# Designing a nanobody against a PadR family regulator

The target is a PadR family transcriptional regulator from Clostridia.

Target sequence: MDHGSGHRHGDCKCAGAPMERFVQPCLLLLLHRQSTHGYDLIHSLEEFGFTDNEADPGTVYRNLRRMEEEGLVSSRWETGGGGPAKRLYRLTPEGEELLHAWAESVEHNKQRLENFLSRYRREFNTGG

Starting nanobody, numbered sequentially along the chain: EVQLVESGGGLVQAGGSLRLSCVASGIINDNDYLAWYRQPPGNERDWVATIFNKFKKYADSVKGRFTVSRDNAKNTLYLQMNSLEPEDTATYYCWDYFNDIWGQGTLVTVSS

The predicted pose of the binder on its target:
């Protein structure tokens, strides 16, 4: 009798991939570069290394809605090009302020990760 | 697992003040993205204030009257509410963005 069949799948209900919480700062950065539509934002998140599961449309639109409620982004309907109206998102001044706060936080975490890697490389003497 | 517990709610007359606390079971610090939300009776949950690193932002309806702050030594998020109005009557919740965890809420009732 295999042990695997006795597990309860509830143990695997941890939060999604760690990168999912990084979606907000990446959206802010993309919108700083250019105001754009939700579909384009989903596509552009691939440039940051998100998988389809980490940056699925539901996750992205939930973040945009929350950020708009919090005044970090704003949106308007845009017509033209012969297709249906699309929602154009843009970064607000407060969203840019939050983006800078994210950059400080990310820099801090990067330094911690680099400290670990530096010690790892020293332990195994993997010189260049 | 992080848990959040709000306290400090109660009945207060219009013009009064209250200070809400949200105690986290784990360590919190400046790199945690924390927020206050509120749910008025019979309405949807509305954003009130956010604190993350040096960033603080408030909903227009509370700006100038409410102040969000954090005491990392006590693992506690605060909401100082001044010049309370009957429209501030709601259950107040704290929210942790990274863990996507809500507290159970604390009721604030502002009488005219």

All structures and effects on binding here are computed predictions, not measurements.

## Trial 1: F to K at position 55

What happens when lysine replaces this CDR2 phenylalanine?

Result: The variant ranks far worse. The binder's F55 rests against target L72, E97 and L98, whereas the lysine variant cannot be placed reliably. A charged chain probably suits those leucines poorly.

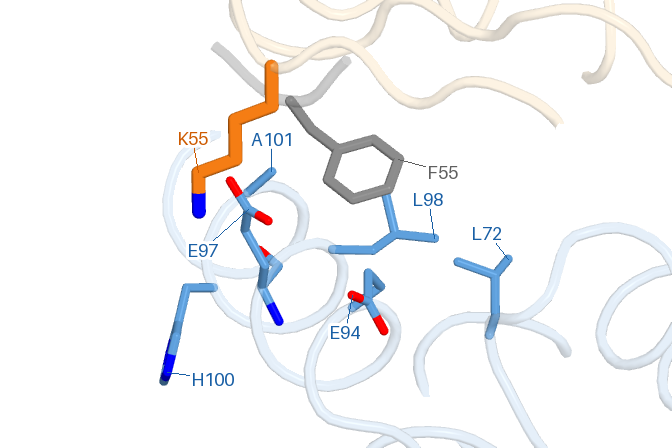
F to K at position 55, overlaid on the parent's pose near target L72, E97 and L98, with the old side chain gray, the new orange and target residues blue. Throughout, dashed lines are the polar contacts of just the one model drawn; the description keeps to bonds found in a majority of the models.

## Trial 2: F to Q at position 52, F to W at position 55

How does CDR2 fare with one ring removed and another enlarged?

Result: A predicted loss. Binder W55 keeps the phenylalanine's partners. Q52 stays against target L98 and W102 and hydrogen-bonds to S105, but loses A101. Glutamine may cover this largely nonpolar patch less well, though either change could be responsible.

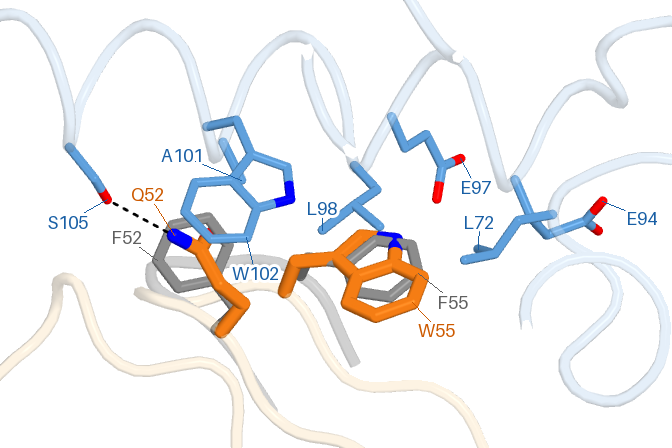
F to Q at position 52 and F to W at position 55, with target L72, L98, A101, W102 and S105.

## Trial 3: T to V at position 50, F to Y at position 52

What comes of removing one CDR2 hydroxyl and adding another?

Result: The pair is far inferior by the score. In the parent sequence, T50 grazes target E70 and F52 lies against L98, A101, W102 and S105. The variant has no dependable pose, so contacts cannot explain the loss.

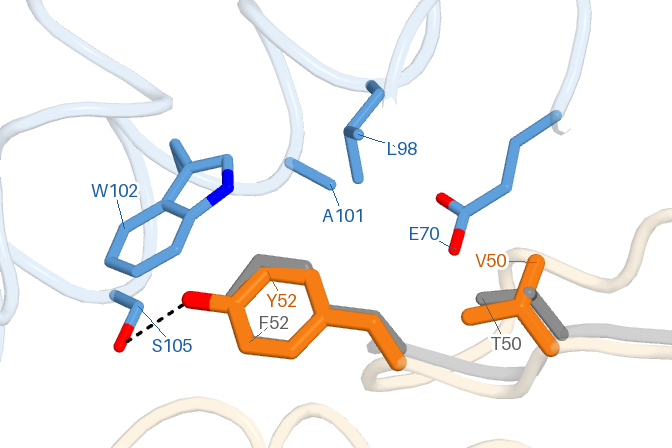
T to V at position 50 and F to Y at position 52, with target E70, L98 and W102.

## Trial 4: T to R at position 50, K to R at position 57

What do two arginines do in CDR2?

Result: Predicted affinity is much lower. Binder R57 forms salt bridges with target E94 and E97 but gives up lysine's contacts with E70 and G71. R50 only brushes the target, and F55 loses L72. The added bulk may disturb neighboring contacts.

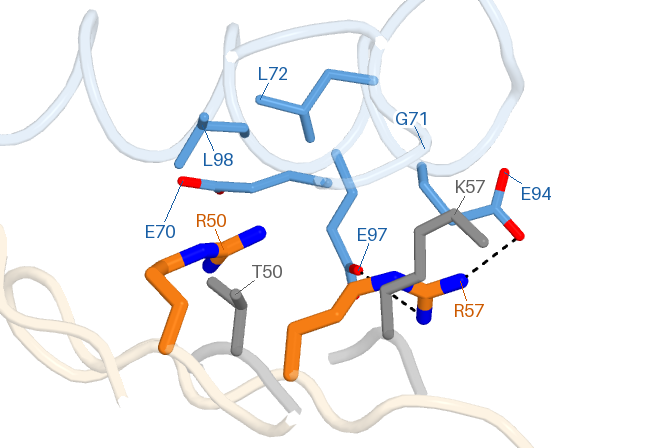
T to R at position 50 and K to R at position 57, with target E70, L72, E94 and E97.

## Trial 5: Y to L at position 97

How does leucine compare with tyrosine in CDR3?

Result: It ranks about the same, and the parent sequence stays. Binder Y97 hydrogen-bonds with target R21 and lies against R21, R66 and W102, while leucine only skims Q24 and R66. The contacts do not explain why this costs so little.

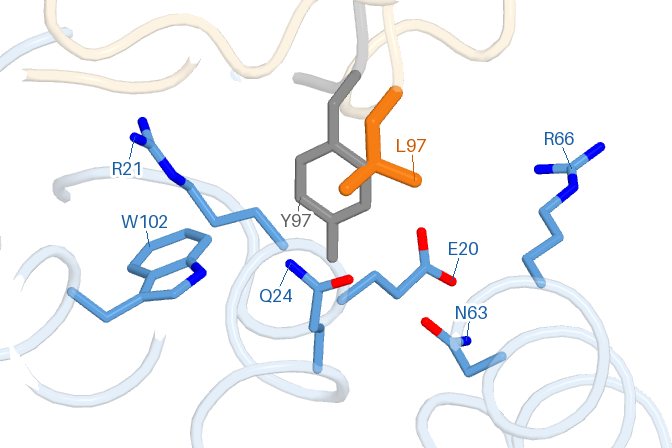
Y to L at position 97, with target R21, Q24, R66 and W102.

## Trial 6: F to E at position 98

What follows when an acid replaces this CDR3 ring?

Result: A predicted gain, and the change is carried forward. Binder F98 leans on target R21 and W102. Glutamate gives up W102 but forms a salt bridge with R21, suggesting that complementing the arginine's charge is worth more than the ring's contact.

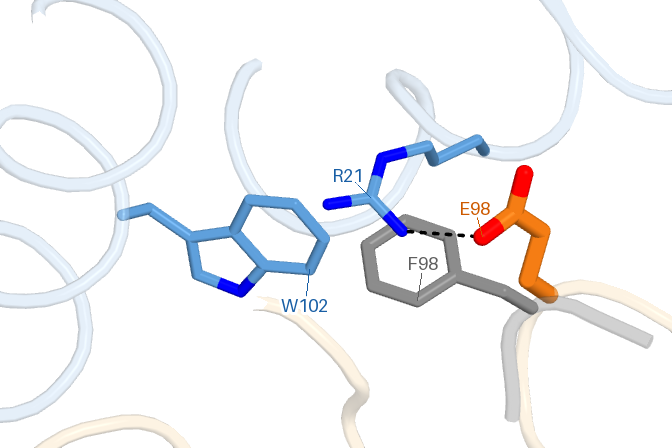
F to E at position 98, with target R21 and W102.

## Trial 7: W to E at position 95

How does glutamate do at another CDR3 position?

Result: The change is predicted to weaken binding. Binder W95 lies against target R66, and E95 forms a salt bridge with it instead, while Y37 loses its hydrogen bond to target E70. The broad ring may be the better partner for arginine, particularly with acidic E70 nearby.

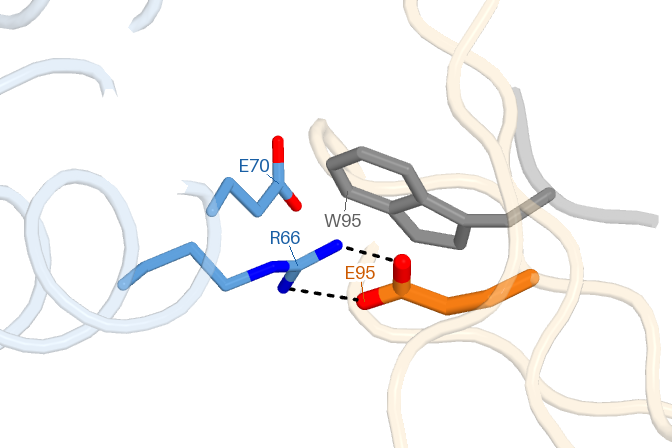
W to E at position 95, with target R66 and E70.

## Trial 8: Y to I at position 33, F to R at position 52, F to Y at position 55

What is the effect of exchanging three rings across CDR1 and CDR2?

Result: The design ranks far worse. All three original binder residues touch target L98, and the variant has no trustworthy pose. Disrupting that shared nonpolar contact is a plausible cause, but no single change can be blamed.

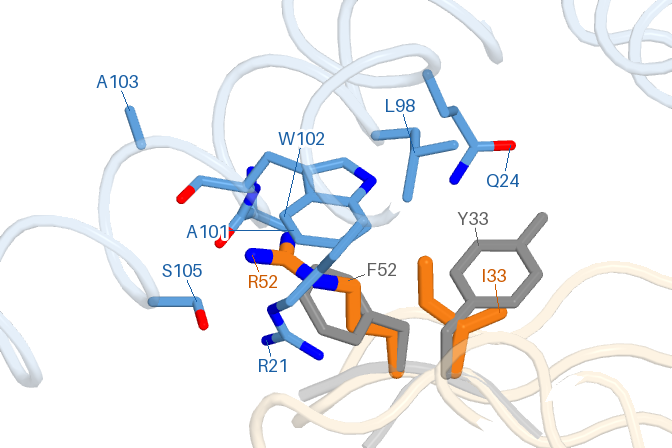
Y to I at position 33 and F to R at position 52, overlaid on the parent's pose near target Q24, L98 and W102.

## Trial 9: F to G at position 55

What if this position has no side chain?

Result: A large predicted loss. Glycine makes no lasting contact where binder F55 meets target L72, E97 and L98, and neighboring K57 loses its hydrogen bond to E70's backbone. Together with the lysine trial, this suggests a need for nonpolar bulk.

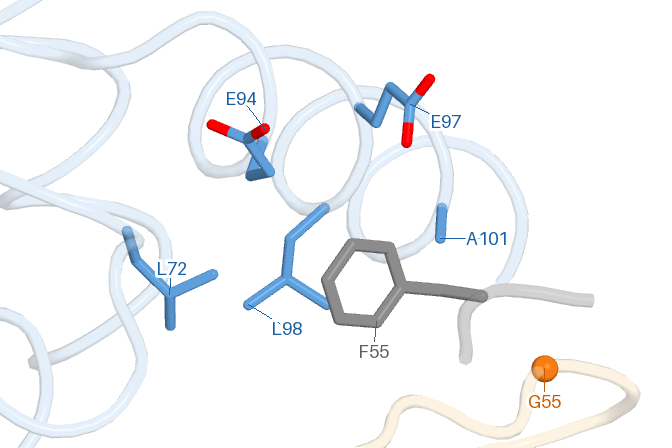
F to G at position 55, with target L72, E97 and L98.

## Trial 10: N to D at position 31, N to R at position 53

How do opposite charges in CDR1 and CDR2 compare with asparagines?

Result: The pair is superior by the score and joins the parent sequence. Binder D31 keeps its hydrogen bonds to target R21 and S105 and adds H108. R53 replaces a hydrogen bond to E104 with a salt bridge and lies along E104 and S105. Both suit this polar stretch of helix, and either could account for the gain.

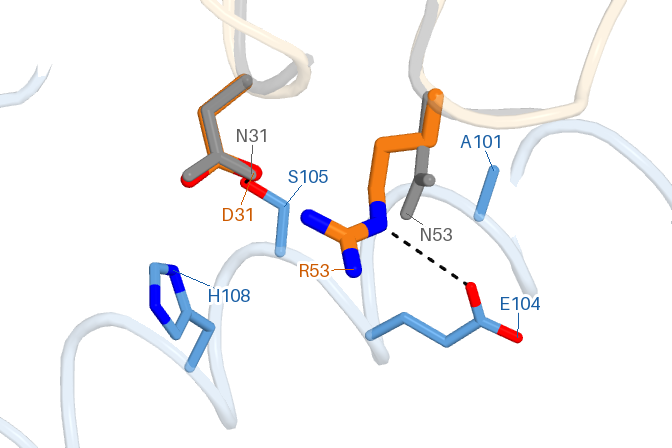
N to D at position 31 and N to R at position 53, with target E104, S105 and H108 and the old binder overlaid on the new pose.

## Trial 11: N to D at position 29, D to E at position 31, E to F at position 98

What happens with two CDR1 changes and phenylalanine restored in CDR3?

Result: Predicted affinity is lower. Binder D29 gains a salt bridge with target K13, but the longer E31 loses hydrogen bonds to R21 and H108. F98 trades the R21 salt bridge for contact with W102, undoing an earlier gain and probably contributing to the loss.

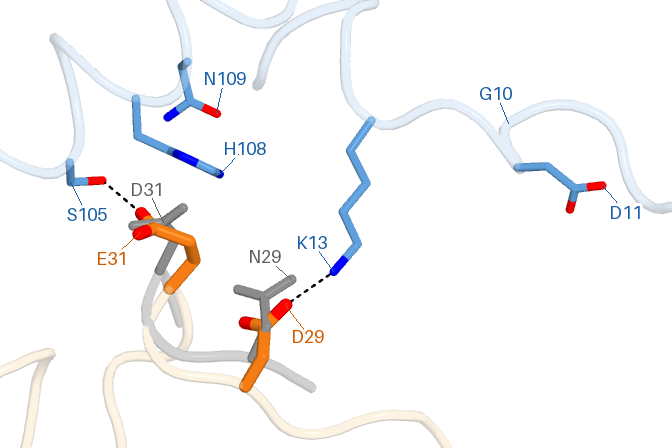
N to D at position 29 and D to E at position 31, with target K13, S105 and H108.

## Trial 12: Y to H at position 33

How does a smaller ring fare in CDR1?

Result: It ranks far worse. Binder Y33 touches target Q24 and L98 and hydrogen-bonds to E70. Histidine keeps L98 and hydrogen-bonds to Q24 but loses E70, so reaching that acid may be important.

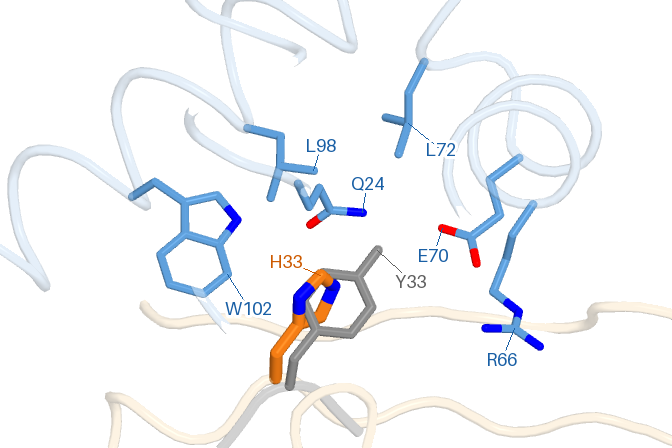
Y to H at position 33, with target Q24, E70 and L98.

## Trial 13: I to L at position 27, R to T at position 53, E to Q at position 98

What comes of a CDR1 isomer swap alongside two neutralized charges?

Result: The ranking is essentially unchanged, so the parent sequence stays. Binder L27 just reaches target K13. T53 loses the E104 salt bridge, and Q98 replaces the R21 salt bridge with a backbone hydrogen bond. Neither bridge appears indispensable, though the contacts leave the tie unexplained.

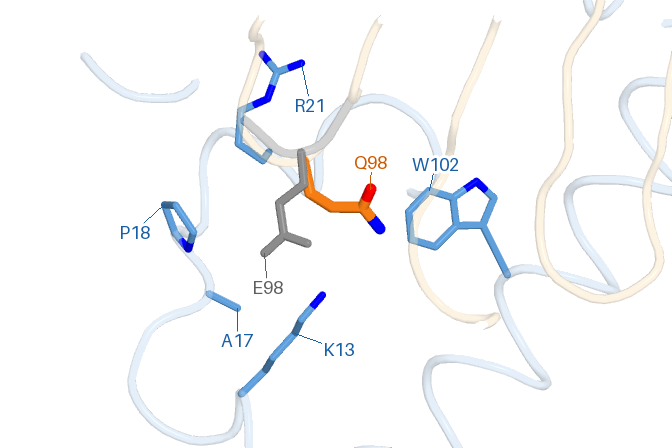
E to Q at position 98, with target R21 and W102.

## Trial 14: D to R at position 31, F to L at position 52, Y to K at position 97

How does the binder respond to two positive charges and a leucine?

Result: The combination is predicted to weaken binding greatly, and the pose shifts. Binder R31 loses aspartate's hydrogen bonds, and K97 keeps only target Q24. L52 still touches L98, A101 and W102. Repulsion from target R21 and R66 may contribute.

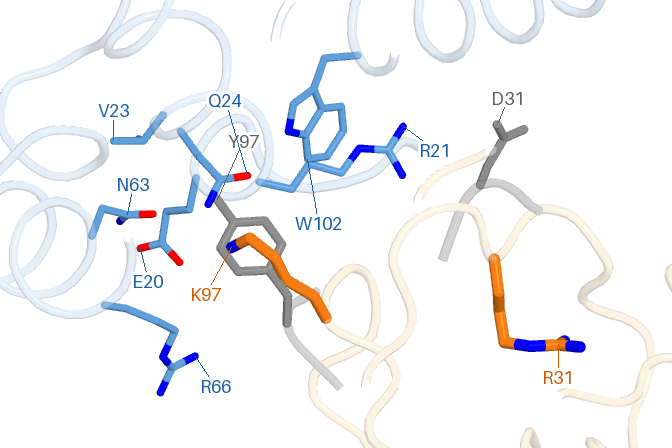
D to R at position 31 and Y to K at position 97, with target R21, Q24 and R66.

## Trial 15: K to I at position 57, D to T at position 96, N to F at position 99

What do three less polar residues do in CDR2 and CDR3?

Result: The variant ranks better and becomes the parent sequence. Binder I57 keeps target E94 but drops E70 and G71. Position 96 still makes no lasting contact, and F99 only grazes K13. Y97 gains a hydrogen bond to target N63 while Y37 loses its bond to E70. These contacts do not clearly explain the gain.

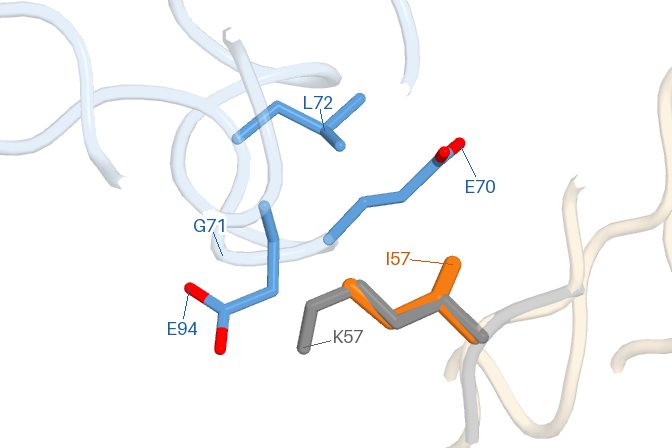
K to I at position 57, with target E70, G71 and E94.

## Trial 16: Y to K at position 97

What does this lysine do on its own?

Result: It is far inferior by the score, with no reliable pose. Binder Y97 lies against target R21, R66 and W102 and hydrogen-bonds to N63 and the backbone of R21 and Q24. Since leucine is tolerated in an earlier parent sequence, positive charge beside the arginines is the likelier problem.

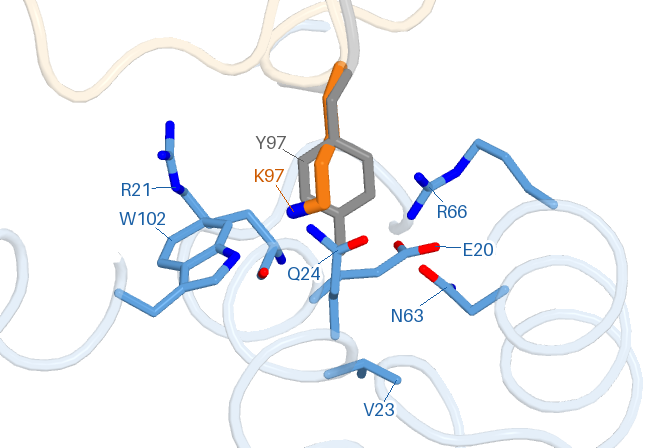
Y to K at position 97, overlaid on the parent's pose near target R21, N63, R66 and W102.

## Trial 17: Y to E at position 33, R to S at position 53, Y to W at position 97

How does this set, with a change in each CDR, fare?

Result: A large predicted loss, and the binder cannot be placed with confidence. E33 would put an acid where tyrosine hydrogen-bonds to target E70, S53 cannot keep the E104 salt bridge, and W97 lacks tyrosine's hydroxyl. Their separate effects are unknown.

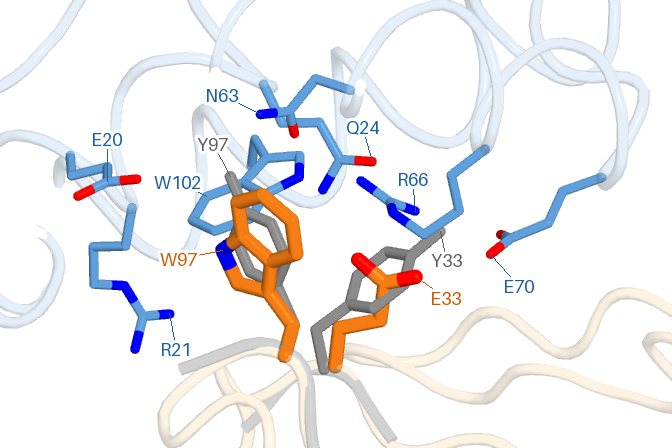
Y to E at position 33 and Y to W at position 97, overlaid on the parent's pose near target R21, R66 and E70.

## Trial 18: F to V at position 52

What happens with a smaller nonpolar side chain here?

Result: Predicted affinity is much lower. Binder F52 covers target L98, A101, W102 and S105, whereas valine only brushes L98 and A101, and F55 loses L72. Valine seems too short to fill the site.

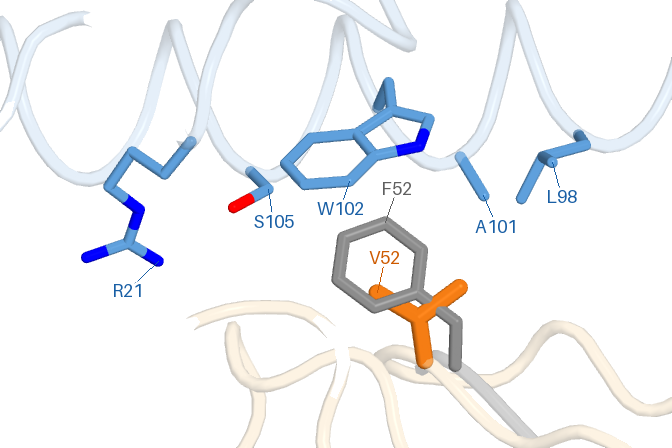
F to V at position 52, with target L98, A101, W102 and S105.

## Trial 19: Y to K at position 33, F to L at position 52

How do lysine and leucine compare with these two rings?

Result: The pair ranks about level, and the parent sequence is kept. Binder K33 loses target L98 and R66 but forms a salt bridge with E70, hydrogen-bonds to Q24 and touches W102. L52 retains L98, A101 and W102. Both apparently reach partners that histidine and valine miss.

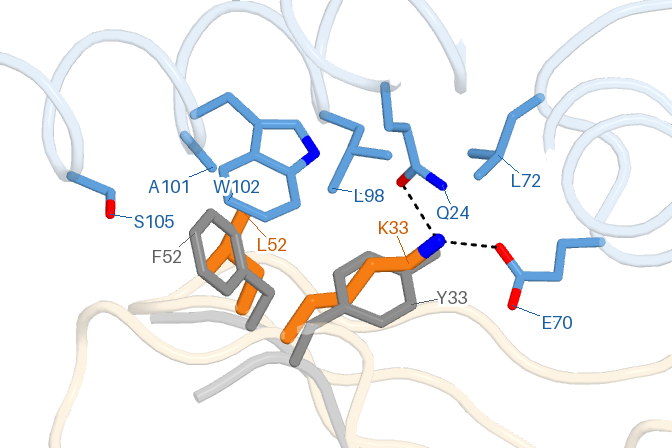
Y to K at position 33 and F to L at position 52, with target Q24, E70, L98 and W102.

## The final design

The best design comes from trial 15 and ranks far better than the start, with a confidently predicted interface. It carries D31, R53, I57, T96, E98 and F99.

Final sequence: EVQLVESGGGLVQAGGSLRLSCVASGIINDDDYLAWYRQPPGNERDWVATIFRKFKIYADSVKGRFTVSRDNAKNTLYLQMNSLEPEDTATYYCWTYEFDIWGQGTLVTVSS

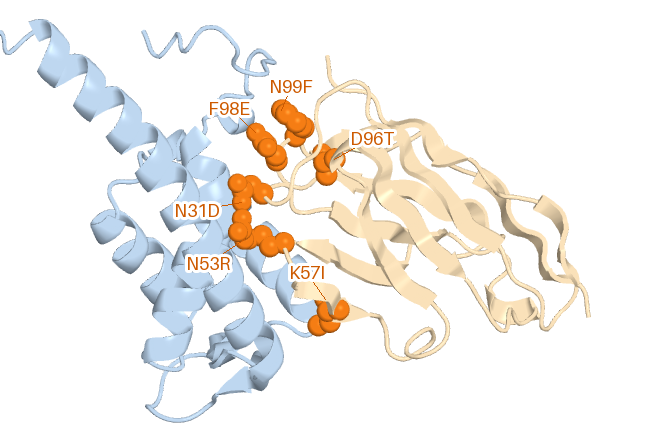
The final complex, with the target pale blue, the binder pale orange and side chains that differ from the start shown as orange spheres.

## What this target wants

The predictions favor large nonpolar side chains at binder positions 52 and 55, covering target L72, L98, A101 and W102. Phenylalanine serves at both. Position 33 appears to need a long side chain that donates a hydrogen bond to target E70, either tyrosine or, alongside L52, lysine. Binder W95 and Y97 lie against target R66, while framework W47, never varied, meets E69 and E70.

Around this core, the predictions favor binder E98 beside target R21, and the pairing of D31 near S105 and H108 with R53 near E104. I57, T96 and F99 are favored as a group.

The changes to avoid are lysine or glycine at binder position 55, valine at 52, histidine at 33, lysine at 97 and glutamate at 95. A new salt bridge is no guarantee of a predicted gain, especially when it costs existing contacts.